User: The target is a phage head-tail adaptor from Staphylococcaceae, possibly just one domain of it.

Target sequence: MAYHFNSRIEIIKEVEGDDDFLPGGGGTVDKTIAKPWADVRTIKGSEYADLGTTVNEYPIRFIIRYREGIENAHFVKYGKRKYNIKSVTNDNGRNQTLTIFAISKFM

Starting nanobody, numbered sequentially like the target: QVQLVESGGGLVQVGGSLRLSCVVSGSISGLGAMGWYRQAPGKRREMVADIFDDGSTEYAGSVKGRFTISRDNAKKTSYLQMNNVKPEDTGVYYCRLDGSGSYWGQGTQVTVSS

A model of the two together, with the target as the first chain:
């Protein structure tokens, strides 16, 4: 059960294109809001049914040190992929670690 | 209520140095990215520097090598050290915080005189 926080991940927020990042508005851009170290856990086949994912979705868990400001509307960038966050769980409720469950639809 | 207060702005000669500070006050239970942005008259606000919770930094190309961002998490403060300033560095400098929300300071004026 020991955690190994040895992988760098980026927490991404999409911001409006009419913001400081894009002139003229319209689209969205990604802004990195944090770069925590994570323990990256792959999802085994037996867990897919419990998670409600389909065979075309690539679920993953990121475990990081506790922090606030990470929401389901955010994304995780890891391994040249962008994962949609589906849940953020305060493990055991003691503000020690967060488990981020995320899904990518592309390999 | 979270507030960001910038200080350290003012007049500075071309080639001179200036240090800006941004203090975060109010109830916030985590600091994410802290940054500095600037806006010159008639231009859009642009990123100058970001510092992340792991200590890594990013800079706009126009300030790289001249400006340095740092942070002191115990004091909830970020700093922007501006060295070798140029006339194009003139503008209002805003600090930004990404934490449990996204916040802007009120801005501090930096004017580079020739």
């Amino acid at each position: 059960m020991a955690y190994h926080f040895n992988s760098r991940i980026e927490i991404i927020k999409e911001v409006e294109g009419d913001d400081d990042f894009l002139p003229g508005g319209g689209g969205t851009v990604d802004k990195t809001i944090a770069k925590p170290w994570a323990d990256v856990r792959t999802i085994k086949g037996s867990e897919y049914a419990d998670l409600g994912t389909t065979v075309n979705e690539y679920p993953i868990r990121f475990i990081i040190r506790y922090r606030e400001g990470i929401e389901n509307a955010h994304f995780v960038k890891y391994g040249k992929r962008k994962y949609n966050i589906k849940s953020v769980t305060n493990d055991n409720g003691r503000n020690q670690t967060l488990t981020i469950f995320a899904i990518s639809k592309f390999m | 209520q979270v507030q960001l207060v910038e200080s350290g702005g003012g007049l500075v000669q071309v080639g001179g140095s200036l240090r800006l500070s941004c203090v975060v006050s109010g109830s916030i239970s985590g600091l994410g990215a802290m940054g500095w942005y600037r806006q010159a008259p008639g231009k859009r606000r642009e990123m100058v520097a970001d510092i992340f919770d792991d200590g890594s930094t990013e800079y706009a190309g126009s300030v790289k090598g001249r400006f340095t961002i740092s942070r002191d998490n115990a004091k909830k403060t970020s700093y922007l050290q501006m060295n070798n300033v140029k006339p194009e560095d003139t503008g209002v400098y805003y600090c930004r915080l990404d934490g449990s929300g996204s916040y802007w300071g009120q801005g501090t004026q930096v004017t580079v005189s020739s």

Reply: All structures and binding effects here come from prediction, not measurement.

User: The first round is E58D, in the binder's CDR2. The starting design can't be placed reliably on the target, so E58 has no known contacts. Which binds more strongly?

Reply: The variant is predicted to be stronger and becomes the current lead. D58 forms a salt bridge with target K35. Aspartate keeps the charge on a shorter, less flexible side chain, which may position it better against the lysine.

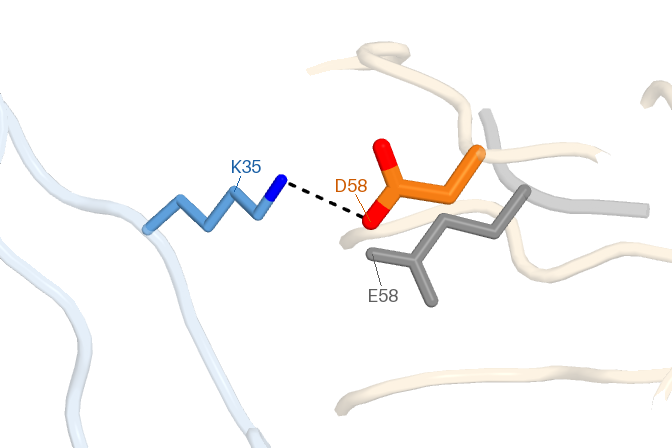
E58D beside target K35, with the old side chain gray, the new one orange and target residues blue. Each close-up shows one of several predicted models, with close polar atoms joined by dashes; the text counts only contacts that most of the models share.

User: S100, in the binder's CDR3, grazes target K13. If we introduce S100A, should we expect an improvement?

Reply: No, expect no meaningful change, so the current lead stays. A100 hydrogen-bonds to K13 through its backbone, and the serine hydroxyl seems dispensable.

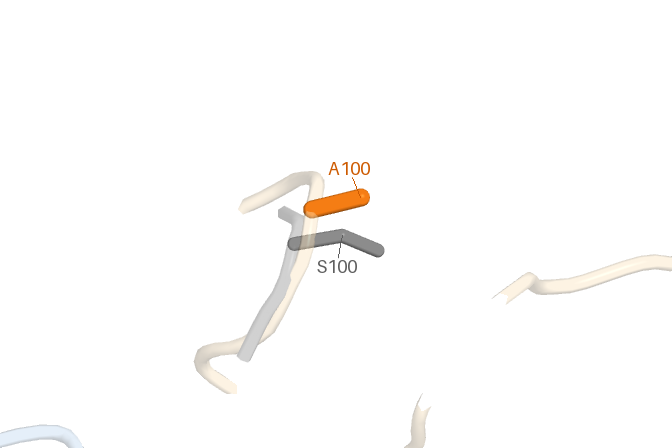
S100A, with no target residue close enough to draw.

User: Binder A33, in CDR1, rests against target I33, and their backbones share a hydrogen bond. What does A33V do to the interaction?

Reply: It is predicted to loosen it greatly, leaving no reliable pose. Backbone pairing needs a close approach, which valine's branched side chain may obstruct.

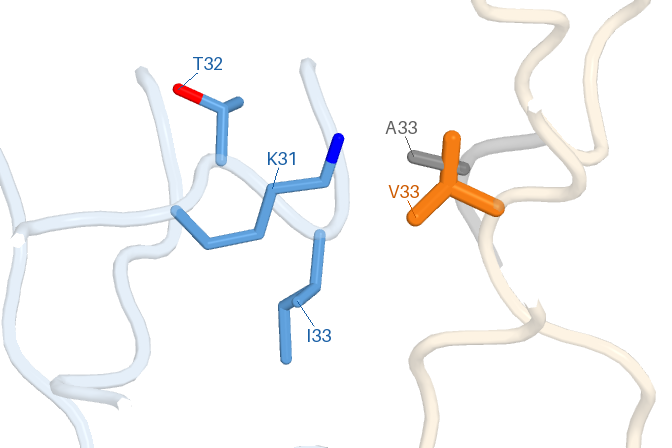
A33V with target K31, T32 and I33.

User: R96, in the binder's CDR3, only brushes target V15 and K31. How would you rate R96Y?

Reply: Very harmful, by the prediction. The binder no longer settles in a clear position. Such light contacts hardly explain that, though a rigid ring might fit poorly where flexible arginine lies.

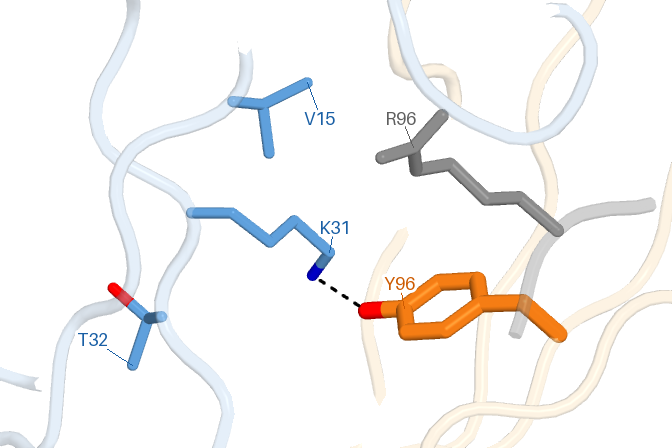
R96Y with target V15, K31 and T32.

User: Binder D98, also in CDR3, lies against target K31 and I33 and forms a salt bridge with K31. Does D98Q affect binding?

Reply: It seems to: predicted binding weakens sharply, and the pose becomes uncertain. Glutamine is neutral and longer, so it gives up the charge pairing and may also disturb the fit.

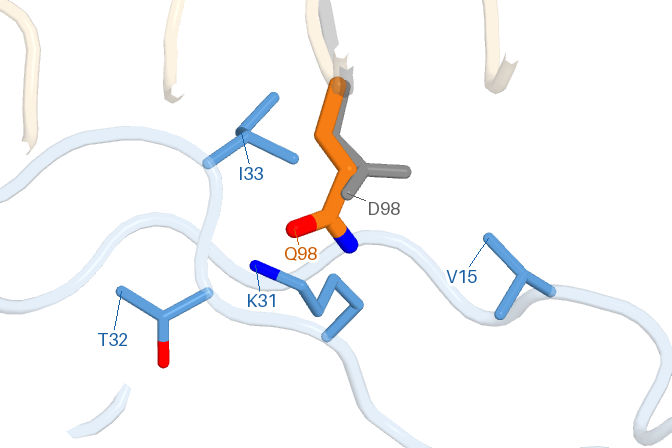
D98Q, laid onto the earlier design's pose, with target V15, K31, T32 and I33.

User: Back to binder S100 and its faint contact with target K13. How does S100G fare against the current lead?

Reply: It fares far worse in the prediction, with no dependable pose. Since alanine is tolerated, the missing hydroxyl is an unlikely cause. Glycine may make CDR3 too flexible to hold its shape.

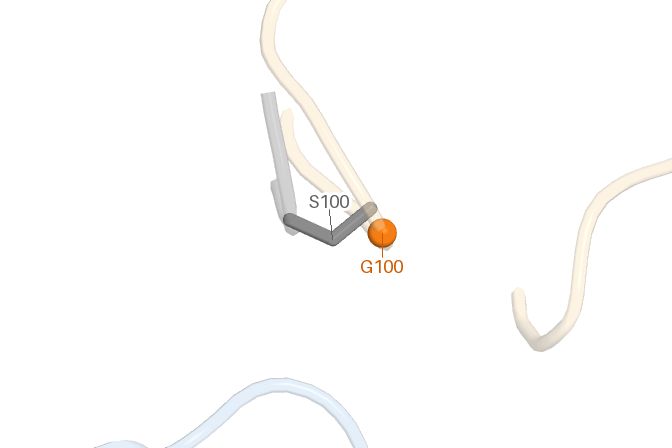
S100G, with no target residue near enough to show.

User: Next along CDR3, binder G101 also skims target K13. Which binds more strongly, G101K or the current lead?

Reply: Neither; they look equivalent in the prediction, and G101 stays. K101 still only skims K13. In the binder's framework, W104 gains contact with target D20, while Q39 loses its hydrogen bond to D20 and R44 leaves D20 and P23. The lysine probably sits too near the edge to matter much.

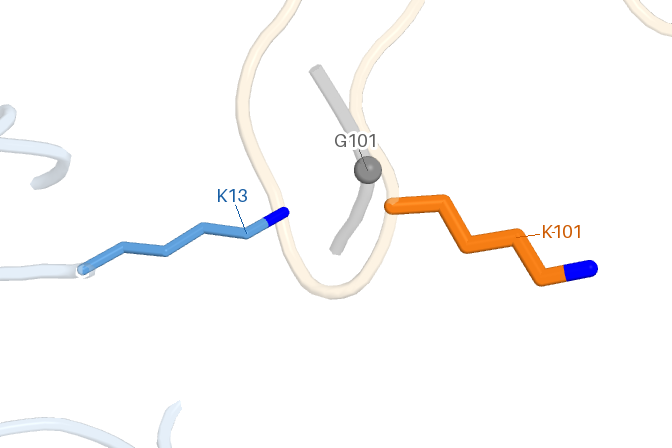
G101K with target K13.

User: If we introduce A33Y, where the binder's alanine meets target I33 by side chain and backbone, should we expect an improvement?

Reply: No, expect a steep decline. No convincing pose emerges. As with valine, the likely problem is room, with the large ring keeping the backbones apart.

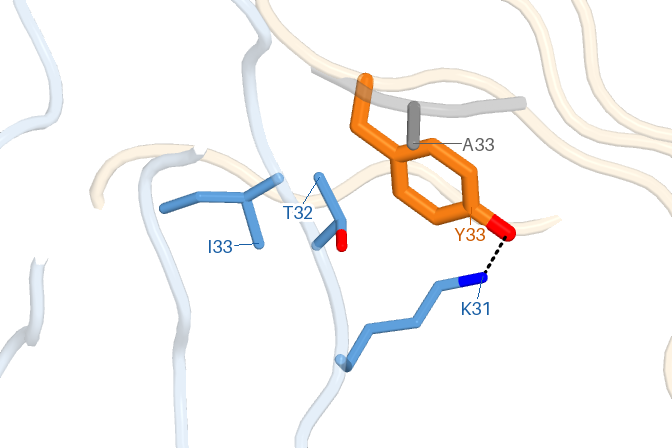
A33Y with target K31, T32 and I33.

User: F52, in the binder's CDR2, lies across target T32, I33 and K35. What does F52L do to the interaction?

Reply: It loosens the modelled interaction severely, and the binder can't be placed with confidence. Leucine is still hydrophobic, so the broad, flat ring is probably what suits this stretch of the target.

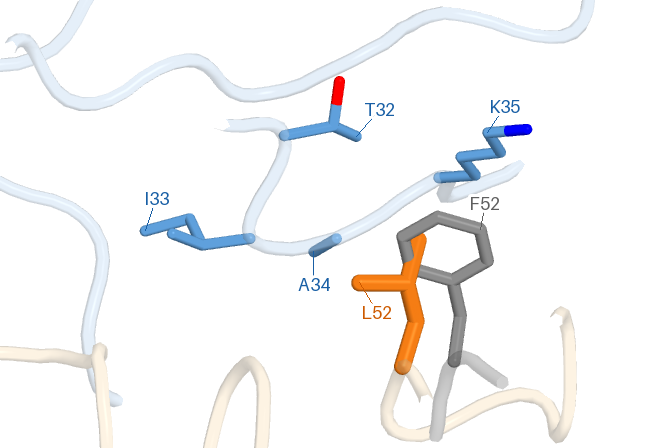
F52L with target T32, I33, A34 and K35.

User: How would you rate R96K, which replaces the binder arginine lightly touching target V15 and K31?

Reply: Harmful, according to the prediction, though less so than tyrosine. The pose is again unreliable. Keeping the positive charge isn't enough, which suggests that arginine's reach or its flat guanidinium group matters.

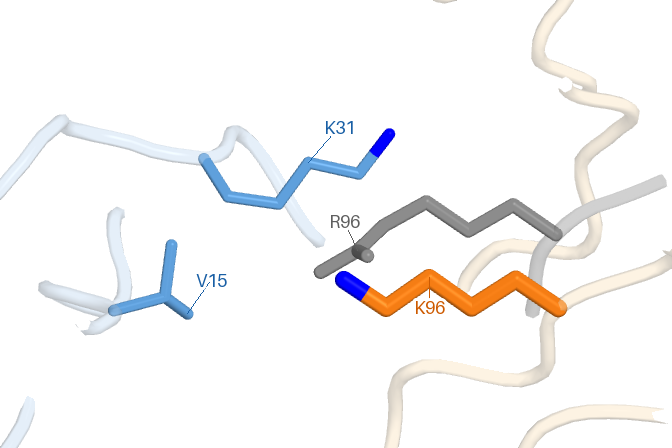
R96K with target V15 and K31.

User: Binder S56, in CDR2, hydrogen-bonds to target R8. Does S56T affect binding?

Reply: It doesn't appear to in the prediction, so the current lead is kept. T56 makes only glancing contact with R8 and K35, and binder R44 loses contact with target D20. The serine's hydrogen bond apparently contributes little.

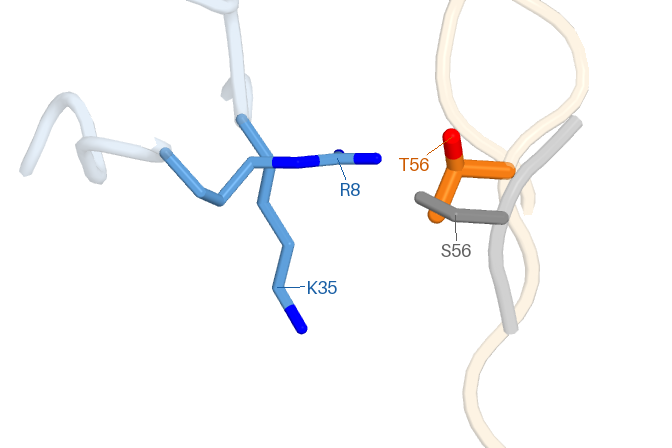
S56T with target R8 and K35.

User: Binder D50, in CDR2, forms a salt bridge with target K31. How does D50Q fare?

Reply: It is predicted to fare worse. Q50 still hydrogen-bonds to K31, while binder Q39 loses its hydrogen bond to target D20. A neutral amide is probably a poorer partner for this lysine than a carboxylate, echoing D98Q.

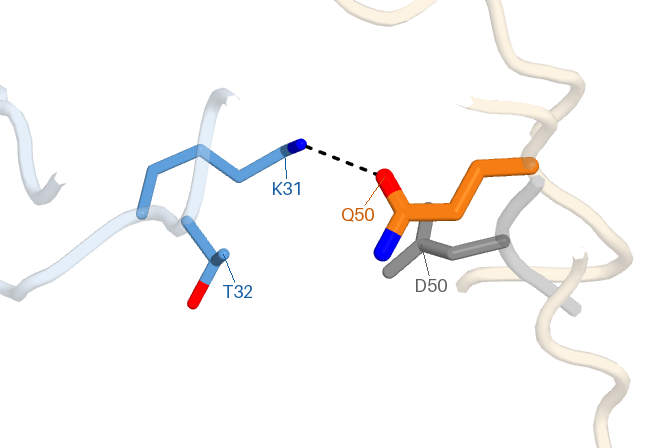
D50Q with target K31 and T32.

User: A33R replaces the binder alanine nestled against target I33. Which binds more strongly, this variant or the current lead?

Reply: The current lead, by a wide predicted margin. The variant has no trustworthy pose. Branched, aromatic and charged replacements all do badly here, pointing to size as the shared problem.

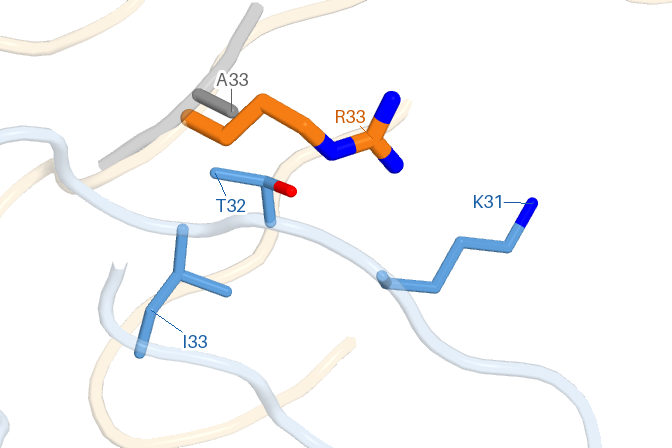
A33R with target K31, T32 and I33.

User: Binder S102, in CDR3, sits just within reach of target K13 and V15. If we introduce S102E, should we expect an improvement?

Reply: No, expect a large decline, with no clear pose. An acid near K13 might seem attractive, and the old contacts don't explain the loss. Glutamate may be too large, or be repelled by target E16.

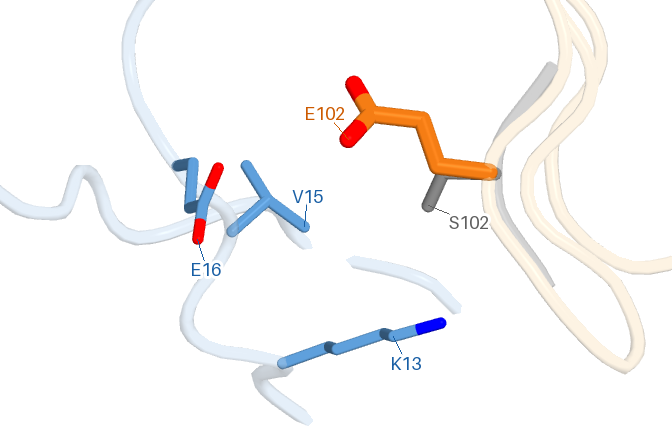
S102E, laid onto the earlier design's pose, with target K13, V15 and E16.

User: What does R96V do, given that binder arginine's slight contact with target V15 and K31?

Reply: It is predicted to loosen the interaction greatly, leaving the pose unresolved. Tyrosine, lysine and valine all fall short, with lysine, the closest mimic, costing least. Arginine may help organize the binder's own loop or nearby acids, though that is an inference.

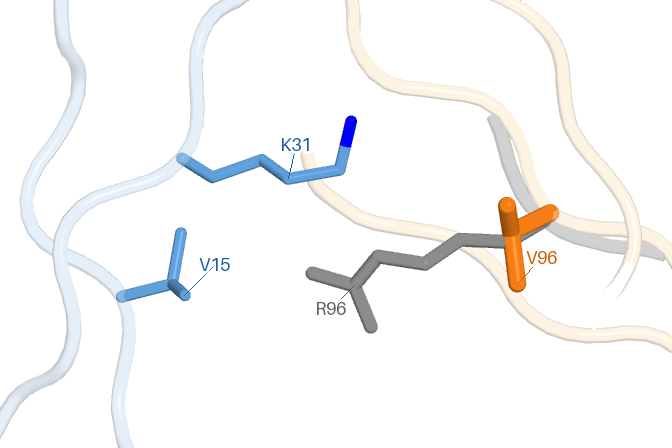
R96V, laid onto the earlier design's pose, with target V15 and K31.

User: G32, in the binder's CDR1, makes only marginal contact with target I33. How would you rate G32L?

Reply: Highly beneficial, by the prediction, and it becomes the current lead, keeping E58D. L32 nestles against target I33, R67 and G69, probably filling a nonpolar space between strand and loop that glycine leaves empty.

Binder R44 loses contact with target D20, and binder R96 now presses against target K31. That arginine also sits close to the like charges of K13 and K31, a possible cost that the gain seems to outweigh.

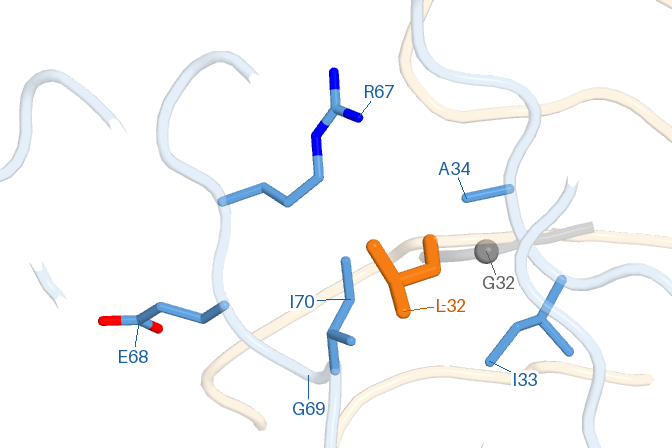
G32L with target I33, A34, R67, E68, G69 and I70.

User: In this current lead, binder S100 brushes target G69 and E71. Does S100A affect binding here?

Reply: It doesn't appear to: predicted binding is about the same, so S100 stays. A100 makes the same light contacts, and again the hydroxyl seems to add little.

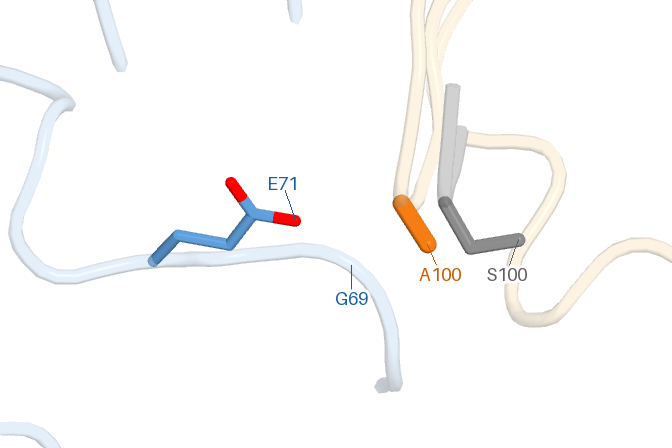
S100A with target G69 and E71.

User: Which design is best overall?

Reply: The one carrying E58D and G32L. It is predicted to bind far better than the starting nanobody, with moderate confidence in its modelled interface.

Final sequence: QVQLVESGGGLVQVGGSLRLSCVVSGSISGLLAMGWYRQAPGKRREMVADIFDDGSTDYAGSVKGRFTISRDNAKKTSYLQMNNVKPEDTGVYYCRLDGSGSYWGQGTQVTVSS

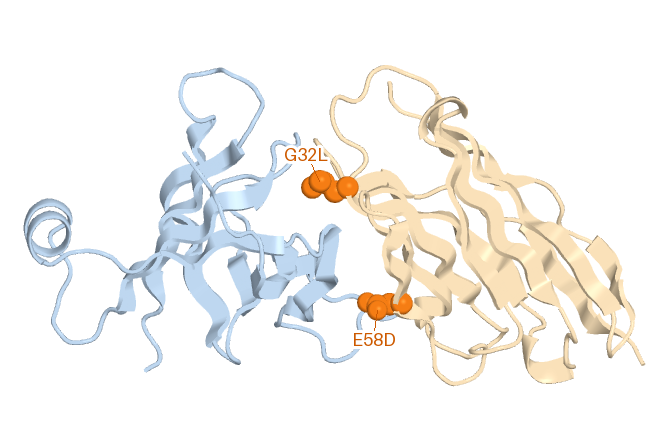
The final complex, with the target pale blue, the binder pale orange and the side chains that differ from the start as orange spheres.

User: What does this target want from a binder?

Reply: The predictions favor close nonpolar contact around the target's I33 strand, surrounded by acids that meet its basic residues. On the binder, that means leucine at 32 reaching toward the target's R67 loop, a small alanine at 33, and an aromatic ring at 52 spanning target T32 to K35.

They favor aspartates at binder positions 50 and 98 for target K31, and at 58 for K35. Binder D53 and D54 also pair with target R67 and R8, and framework residues Y37, R44, R45 and W104 meet the target's loop from D20 to P23, but no round tests these directly.

Arginine is preferred at binder position 96 despite its positive neighbors, as is serine at 102, where it ends up hydrogen-bonded to target K13. Threonine at 56, alanine at 100 and lysine at 101 look tolerated without helping. The predictions argue against enlarging A33, trading F52 for leucine, neutralizing D50 or D98, replacing R96, and placing glycine at 100 or glutamate at 102.